Edits to a nanobody against a UPF0033 domain-containing protein

The target was a UPF0033 domain-containing protein from a Gammaproteobacteria bacterium.

Target sequence: MVNKYLNATNLVCPLPLLKTKLSLSGLKSGEILEVTATDPTSWDDFASYAKISGNKLLNAVKLEDIFVYTIEKK

Starting nanobody, numbered sequentially along the chain: QVQLVESGGRLVQTGGSLRLSCAASGDVDSIVIVGWFRQAPGKEREFVAAIVRRSGLTYYADSVAGRFTISRDNAKNTVALQMNSLKPEDTAIYYCAAYVSLPSGGTEEYWGQGTQVTVSS

Predicted starting complex, target first:
Amino acid sequence: MVNKYLNATNLVCPLPLLKTKLSLSGLKSGEILEVTATDPTSWDDFASYAKISGNKLLNAVKLEDIFVYTIEKK
Amino acid sequence: QVQLVESGGRLVQTGGSLRLSCAASGDVDSIVIVGWFRQAPGKEREFVAAIVRRSGLTYYADSVAGRFTISRDNAKNTVALQMNSLKPEDTAIYYCAAYVSLPSGGTEEYWGQGTQVTVSS
């Protein structure tokens, strides 16, 4: 179940991740954020962010320049 | 397991319009992205348009932007491709694809059998 959606398309580093951090700050532990981005640098950025922050990257799917991330707030 | 069936392909005149449909069945809740691809004779399969199932966000190849519209109806588990201002170069077999999240963290992709679109000059 997704609790919040973030449209980060047509944004470039560092904006997709910054907006993701802001969206997650408004969520309770265990709540789920789905983020859509078009910047290919987000692929490594989101993986690194999840590892460092403790938020769980439950899924990452890409097709062309569309990247969809599912993140569980710690 | 996801099954996809495309429909709506036919012969149309240059400048005409056509609407394709992709019906999904099986584990449809696992679908993250649905895309349309096309393959013309003698060419590699190319991306046309995609939609994120839950958010409804869309993305288009430059060659179809402004002419094609992808949409979804989650209640019916269908995705449509509205094709306007058709050109002979749009002639192709059109395929629907679903990109599915796995519990293990990987992804799988499922493909339909294709529907033929022919645009006459």

All structures and changes in binding described here were computed predictions, not laboratory measurements.

The first mutant changed isoleucine 33 to serine in the binder's CDR1, and it ranked far worse than the starting design, which remained the template for further edits. Ile33 had rested against the target's Val61, Leu63 and Val68, a hydrophobic patch on the strands. With serine, the nanobody could not be placed reliably at all. A small polar side chain probably left too much of that patch uncovered.

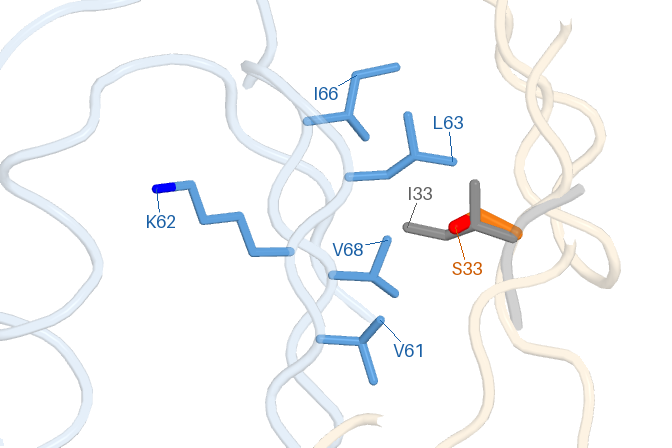
Isoleucine 33 to serine near the target's Val61, Leu63 and Val68, with the old side chain gray, the new one orange and target residues blue. These views use one predicted model apiece and draw its polar contacts as dashes; the text follows the consensus of the predictions, so the two can differ.

Changing tyrosine 59 to glutamate in CDR2, together with serine 101 to threonine in CDR3, had a strongly negative predicted effect. The binder's Tyr59 had lain against the target's Asp65 and Ile66 and hydrogen-bonded to Asp65. Glutamate kept only the Ile66 contact, while threonine met the target's Asn59 as serine had. A carboxylate beside the acidic Glu64 and Asp65 of the target was the likelier problem, although neither edit was tested alone.

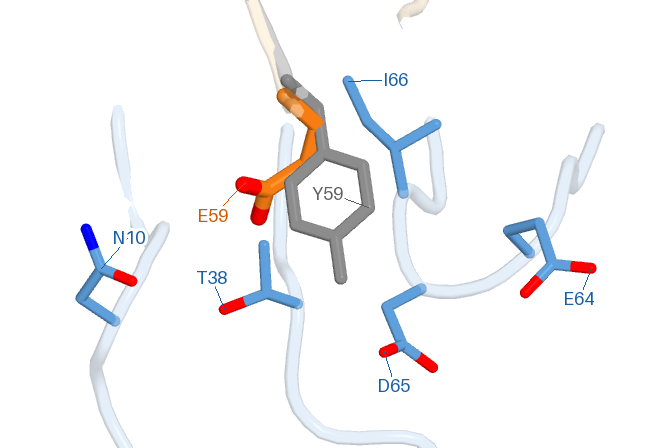
Tyrosine 59 to glutamate, with the target's Glu64, Asp65 and Ile66.

A mutant with two CDR3 edits, leucine 102 to tyrosine and glutamate 109 to lysine, ranked about level with the template and was not kept. Leu102 had only grazed the target's Asn59, and neither Tyr102 nor either residue at 109 made a lasting contact. The binder's Ala50 came against the target's Leu63, with no evident benefit.

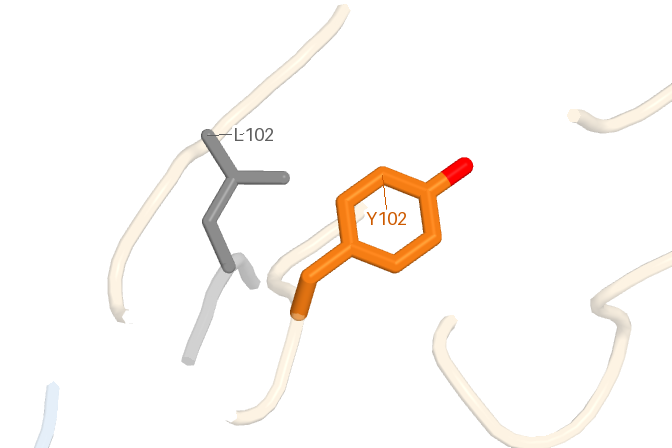
Leucine 102 to tyrosine, with no target residue close enough to be drawn.

Arginine 54 to methionine in CDR2, paired with threonine 107 to valine in CDR3, ranked worse. Arg54 had lain along the target's Val2 and Tyr5 and formed a salt bridge with Glu34. Methionine, long but uncharged, retained only Tyr5. Since the binder's Val107 still met the target's Val61, as threonine had, I suspect the loss came mainly from position 54.

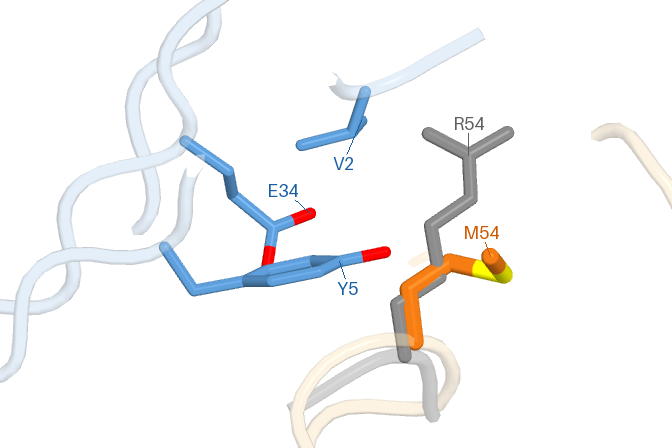
Arginine 54 to methionine, with the target's Val2, Tyr5 and Glu34.

The predicted effect of valine 52 to serine with arginine 54 to asparagine, both in CDR2, was strongly negative. Val52 had covered the target's Ile66 and Val68, whereas serine left them and only brushed Glu34. Asn54 stayed on the target's Tyr5 but replaced the Glu34 salt bridge with a hydrogen bond. Elsewhere, the binder's Ser101 gained a hydrogen bond to the target's Asn59, and its Tyr59 lost the one to Asp65. Giving up hydrophobic cover and a charge pair together was probably too much for new hydrogen bonds to repay.

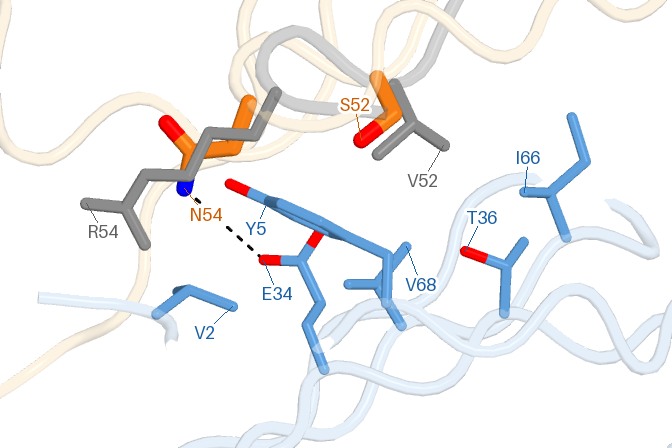
Arginine 54 to asparagine and valine 52 to serine, with the target's Tyr5, Glu34, Ile66 and Val68.

The next mutant combined leucine 57 to tryptophan in CDR2 with glycine 105 to lysine in CDR3, and it ranked worse. The binder's Leu57 had sat on the target's Asn7 and Thr36. The indole lay against Thr9 and Ile66 instead, suggesting that it was too large for the leucine's place. Lys105 lost glycine's faint contact with the target's Asn59, though the binder's Ser101 hydrogen-bonded there, and the framework's Phe47 came off the target's Leu63.

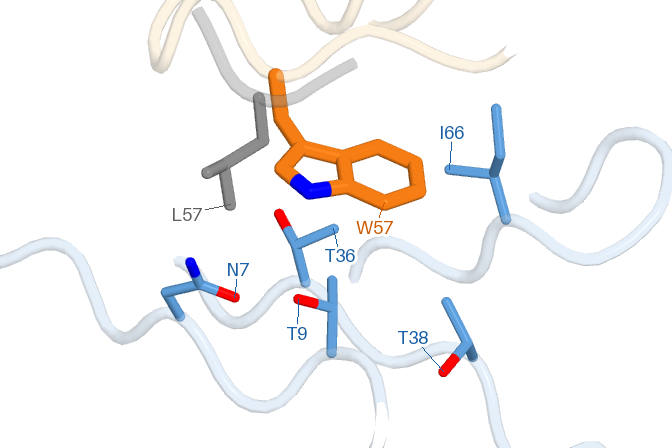
Leucine 57 to tryptophan, with the target's Asn7, Thr9, Thr36 and Ile66.

Glutamate 108 to aspartate in CDR3 was predicted to be neutral, and the template stayed as it was. Neither side chain engaged the target steadily, and the charge was the same. The hydrogen bond from the binder's Tyr59 to the target's Asp65 disappeared without apparent cost, so it seemed dispensable.

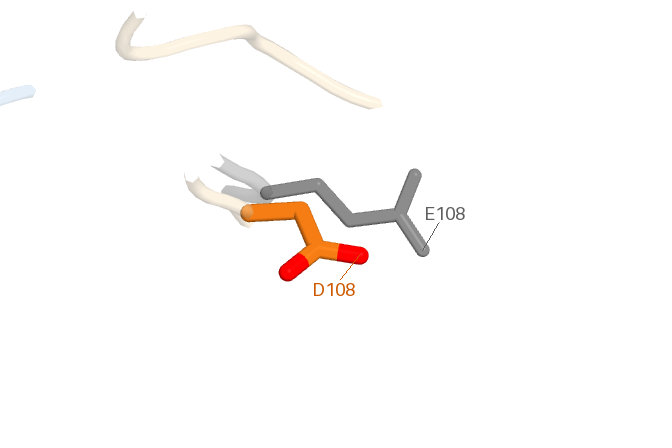
Glutamate 108 to aspartate, with no target residue near enough to be shown.

With valine 32 to proline in CDR1 and serine 101 to arginine in CDR3, the mutant ranked far worse. Val32 had touched the target's Val61 and Val68, and Ser101 its Asn59, but the mutant had no dependable binding mode in the prediction. Proline may have distorted the loop, or arginine may have been too bulky for the space serine had occupied. The two explanations could not be separated.

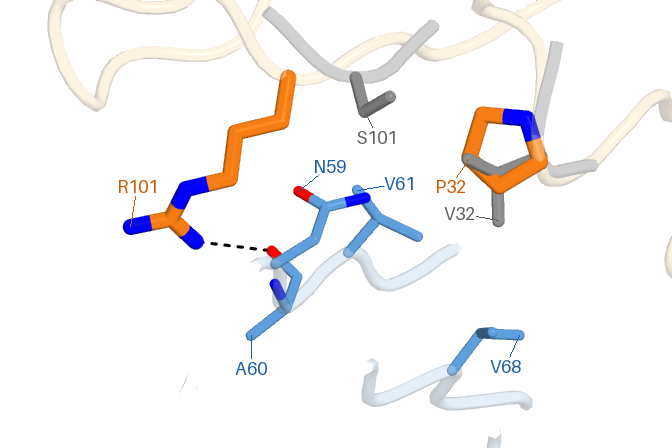
Valine 32 to proline and serine 101 to arginine, with the target's Asn59, Val61 and Val68.

Isoleucine 33 to tyrosine, made alongside leucine 57 to isoleucine, had a large negative predicted effect. The complex was again too uncertain to show what replaced the contacts of Ile33 with the target's Val61, Leu63 and Val68, or of Leu57 with Asn7 and Thr36. The edit at 57 was the more conservative one. Taken with the serine mutant, this suggested that position 33 needed a medium aliphatic side chain, with little room for a ring.

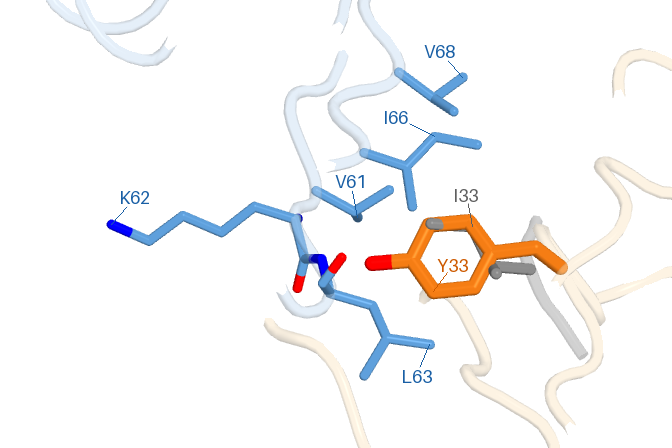
Isoleucine 33 to tyrosine, with the target's Val61, Leu63 and Val68.

Glutamate 109 to lysine, this time alone, ranked better and became the template. Neither residue held a contact with the target, so any influence was presumably indirect, through the shape of CDR3 or the overall charge facing a site with several acidic residues. The binder's Tyr99, already on the target's Leu63, now also reached Val61 and Lys62. The binder's Ala50 met Leu63, and its Tyr59 lost the hydrogen bond to Asp65. In the earlier pairing, tyrosine at 102 had apparently offset this gain.

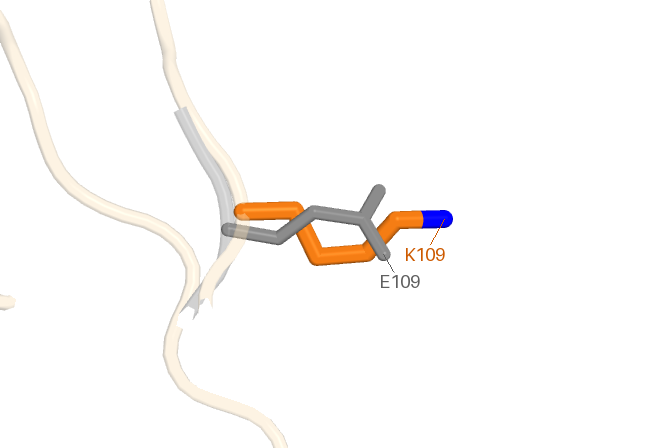
Glutamate 109 to lysine, with no target residue within drawing range.

Glycine 35 to phenylalanine in CDR1 with arginine 54 to tyrosine ranked far worse than the new template. Gly35 had been just in reach of the target's Leu63, and Arg54 had been paired with Glu34. No trustworthy arrangement of the two proteins emerged. A phenyl ring could have crowded Leu63 or the nanobody's own side chains, and tyrosine could not supply the charge for the salt bridge.

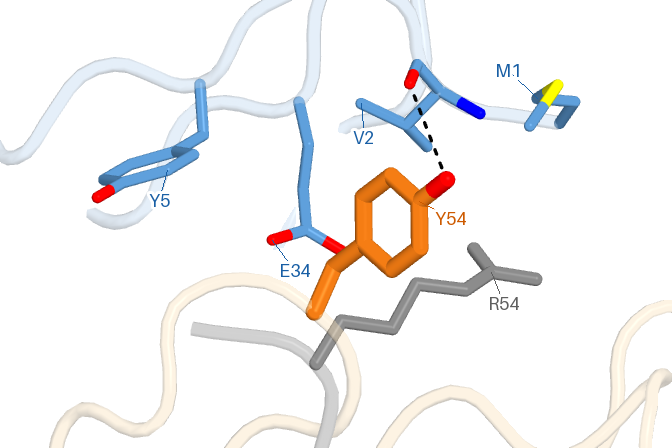
Arginine 54 to tyrosine, with the target's Val2, Tyr5 and Glu34.

For serine 101 to alanine with glycine 106 to serine, both in CDR3, the predicted effect was positive, and both edits were carried forward. In this template Ser101 and Gly106 had only skimmed the target's Asn59. Ala101 settled against it, while Ser106 had no stable contact. The binder's Tyr59 shifted from the target's Thr38 to Glu64 and recovered its hydrogen bond to Asp65. A methyl group may have fitted more snugly at 101, or serine may have steadied the loop at 106.

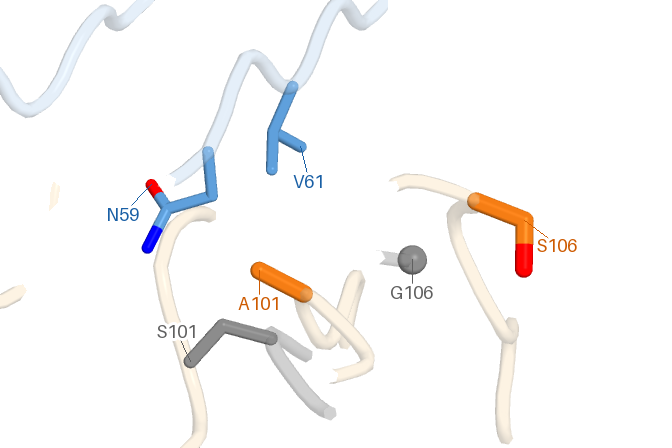
Serine 101 to alanine and glycine 106 to serine, with the target's Asn59 and Val61.

A mutant carrying arginine 54 to histidine and leucine 57 to serine ranked far worse. His54 touched the target's Tyr5 and hydrogen-bonded to Glu34, but lost Val2 and the salt bridge. Ser57 made only glancing contact with the target's Asn7, Thr9 and Thr36, where leucine had sat firmly on Asn7 and Thr36. The binder's Ile33 and Tyr99 also drew away from the target's Lys62. Both shorter side chains probably loosened the hold of CDR2.

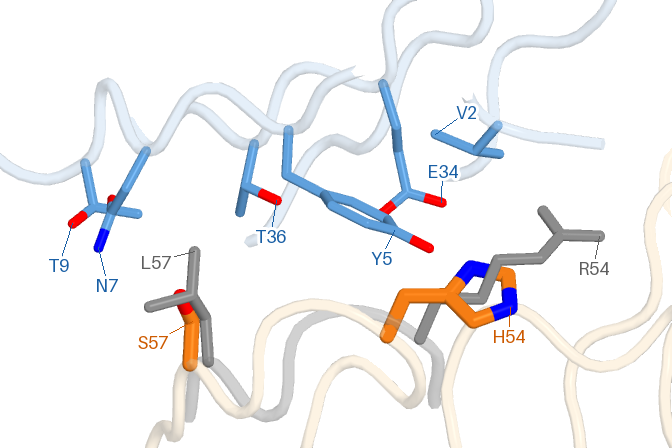
Arginine 54 to histidine and leucine 57 to serine, with the target's Val2, Tyr5, Asn7, Glu34 and Thr36.

Tyrosine 59 to asparagine with glycine 105 to leucine left the ranking essentially unchanged, and neither was kept. The new asparagine retained the target's Ile66 but gave up Glu64 and Asp65, hydrogen bond included. Leu105 reached the target's Leu57 and Asn59, where glycine had made no steady contact, and the binder's Ile33 and Ser55 picked up the target's Ile66 and Tyr5, respectively. Gains may have balanced losses. The result also fitted the idea that glutamate's charge, more than the missing ring, had been the trouble at 59.

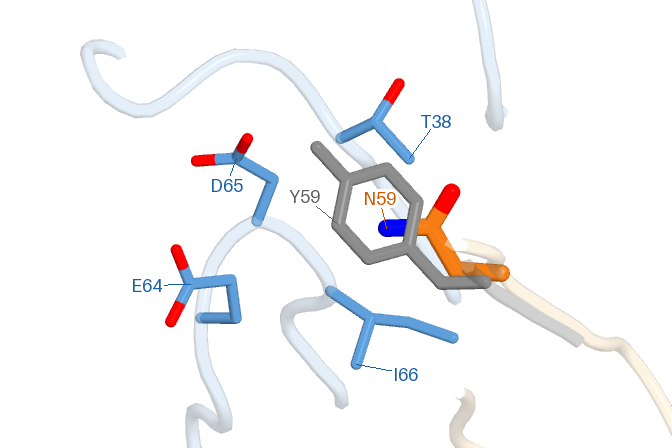
Tyrosine 59 to asparagine, with the target's Glu64, Asp65 and Ile66.

Tyrosine 99 to valine with leucine 102 to tyrosine, both in CDR3, ranked better, and this mutant became the template. Val99 kept the target's Val61 and Leu63 and gave up Lys62, while position 102 stayed clear of the target. The binder's Ile33 extended to the target's Ile66, Ser55 met Tyr5, and Tyr59 moved from Glu64 to Thr38, while the binder's Phe47 and Ala50 left Leu63. A compact valine may have let the nanobody seat better on the hydrophobic patch. Tyr102 had not helped earlier, which pointed toward valine without isolating it.

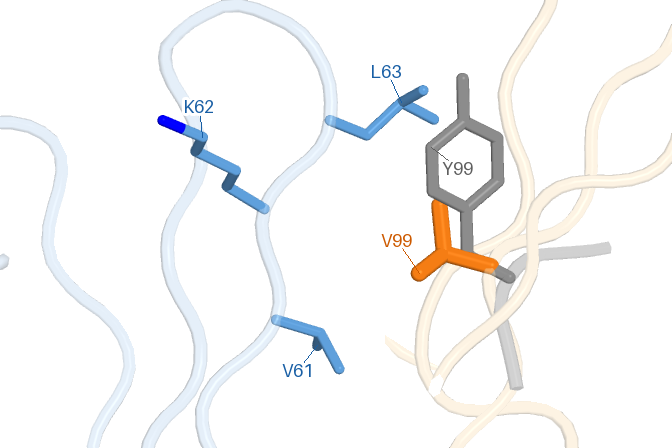
Tyrosine 99 to valine, with the target's Val61, Lys62 and Leu63.

On its own, leucine 57 to isoleucine had no appreciable predicted effect, so leucine stayed. Isoleucine covered the same target residues, Asn7 and Thr36, as one might expect from an isomer. Although the template had since changed, this made tyrosine at 33 the likelier culprit in their earlier pairing.

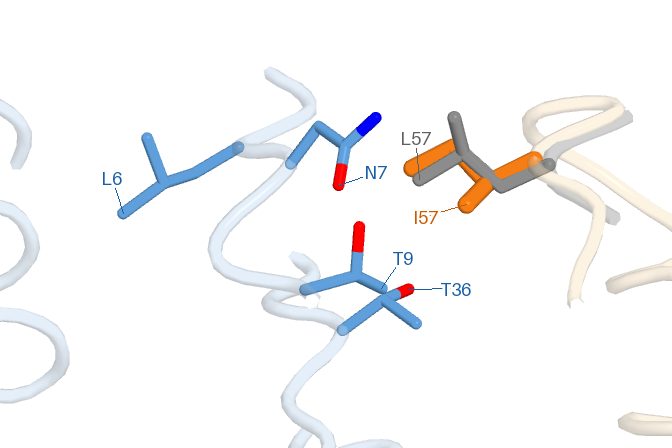
Leucine 57 to isoleucine, with the target's Asn7 and Thr36.

Valine 99 to tyrosine with alanine 101 to serine restored two starting residues, and the predicted effect was strongly negative. Tyr99 held the target's Leu63 but not Val61, which the binder's Thr107 also lost, while Ser101 still met the target's Asn59. New contacts from the binder's Phe47 to Leu63 and Arg54 to Glu34, and the return of the hydrogen bond to Asp65, did not compensate. This supported the small nonpolar pair at 99 and 101, perhaps because it kept CDR3 close to the target's Val61.

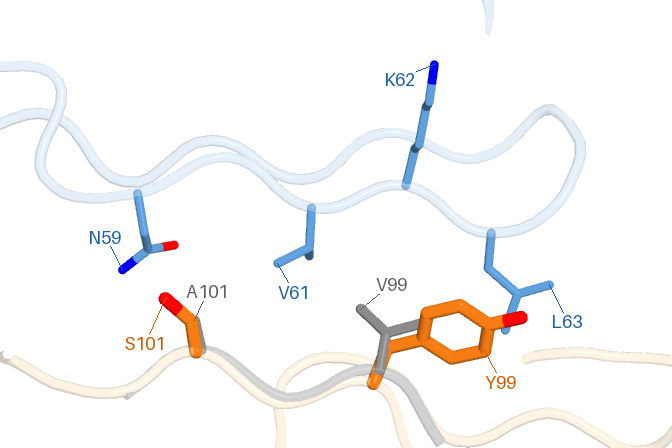
Valine 99 to tyrosine and alanine 101 to serine, with the target's Asn59, Val61 and Leu63.

Leucine 57 to tyrosine with valine 99 to aspartate ranked far worse. The binder's Tyr57 kept the target's Asn7 and Thr36 and added Leu6, whereas Asp99 remained on Leu63 but lost Val61. Pressing a carboxylate against a hydrophobic patch is usually costly and seemed the likelier cause, though the ring at 57 may have contributed.

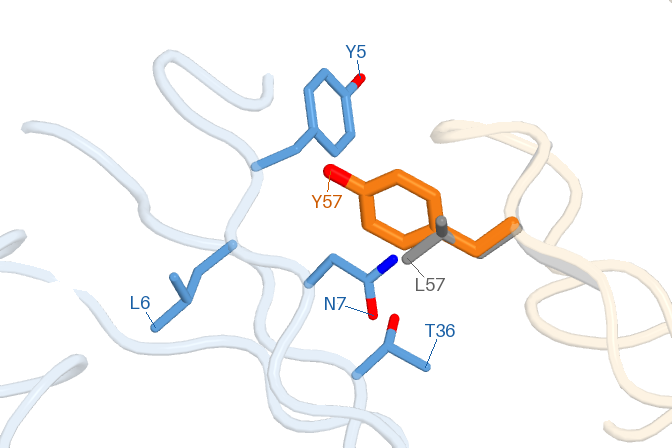
Leucine 57 to tyrosine, with the target's Leu6, Asn7 and Thr36.

The best design overall was the template carrying tyrosine 99 to valine, serine 101 to alanine, leucine 102 to tyrosine, glycine 106 to serine and glutamate 109 to lysine, all in CDR3. It ranked far better than the start, and its interface was predicted with confidence.

Final sequence: QVQLVESGGRLVQTGGSLRLSCAASGDVDSIVIVGWFRQAPGKEREFVAAIVRRSGLTYYADSVAGRFTISRDNAKNTVALQMNSLKPEDTAIYYCAAVVAYPSGSTEKYWGQGTQVTVSS

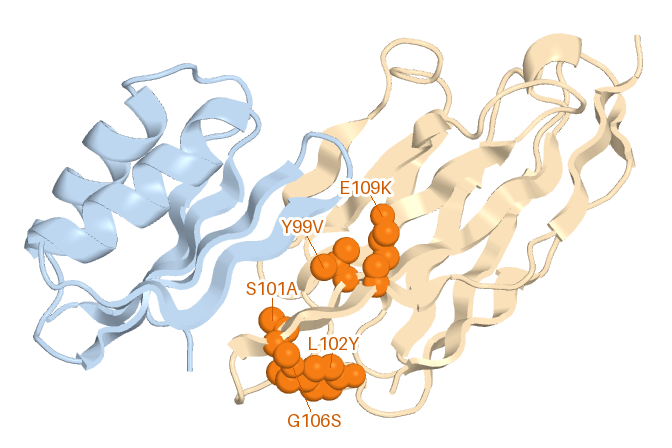
The whole final complex, with the target pale blue, the binder pale orange and the side chains that differ from the start as orange spheres.

For this target, the predictions favored aliphatic cover of the patch formed by its Val61, Leu63, Ile66 and Val68. The binder supplied this with Ile33 at the center and valines at 32, 52 and 99, supported by Phe37 and Thr107. They also favored arginine at binder position 54, long and positive enough to lie along the target's Tyr5 and pair with Glu34, and leucine or isoleucine at 57, over the target's Asn7 and Thr36. In CDR3, they preferred a small alanine at 101, beside the target's Asn59, and lysine over glutamate at 109, outside the contact surface. The hydrogen bond to the target's Asp65 appeared optional.

The predictions argued against serine or an aromatic ring at binder position 33, the loss of arginine at 54, and acidic residues at 59 or 99. Proline at 32, phenylalanine at 35, serine at 52, very small or aromatic side chains at 57 and arginine at 101 also looked risky. Apart from serine at 33, each of these warnings came from paired edits, so the blame on any one residue remained an inference.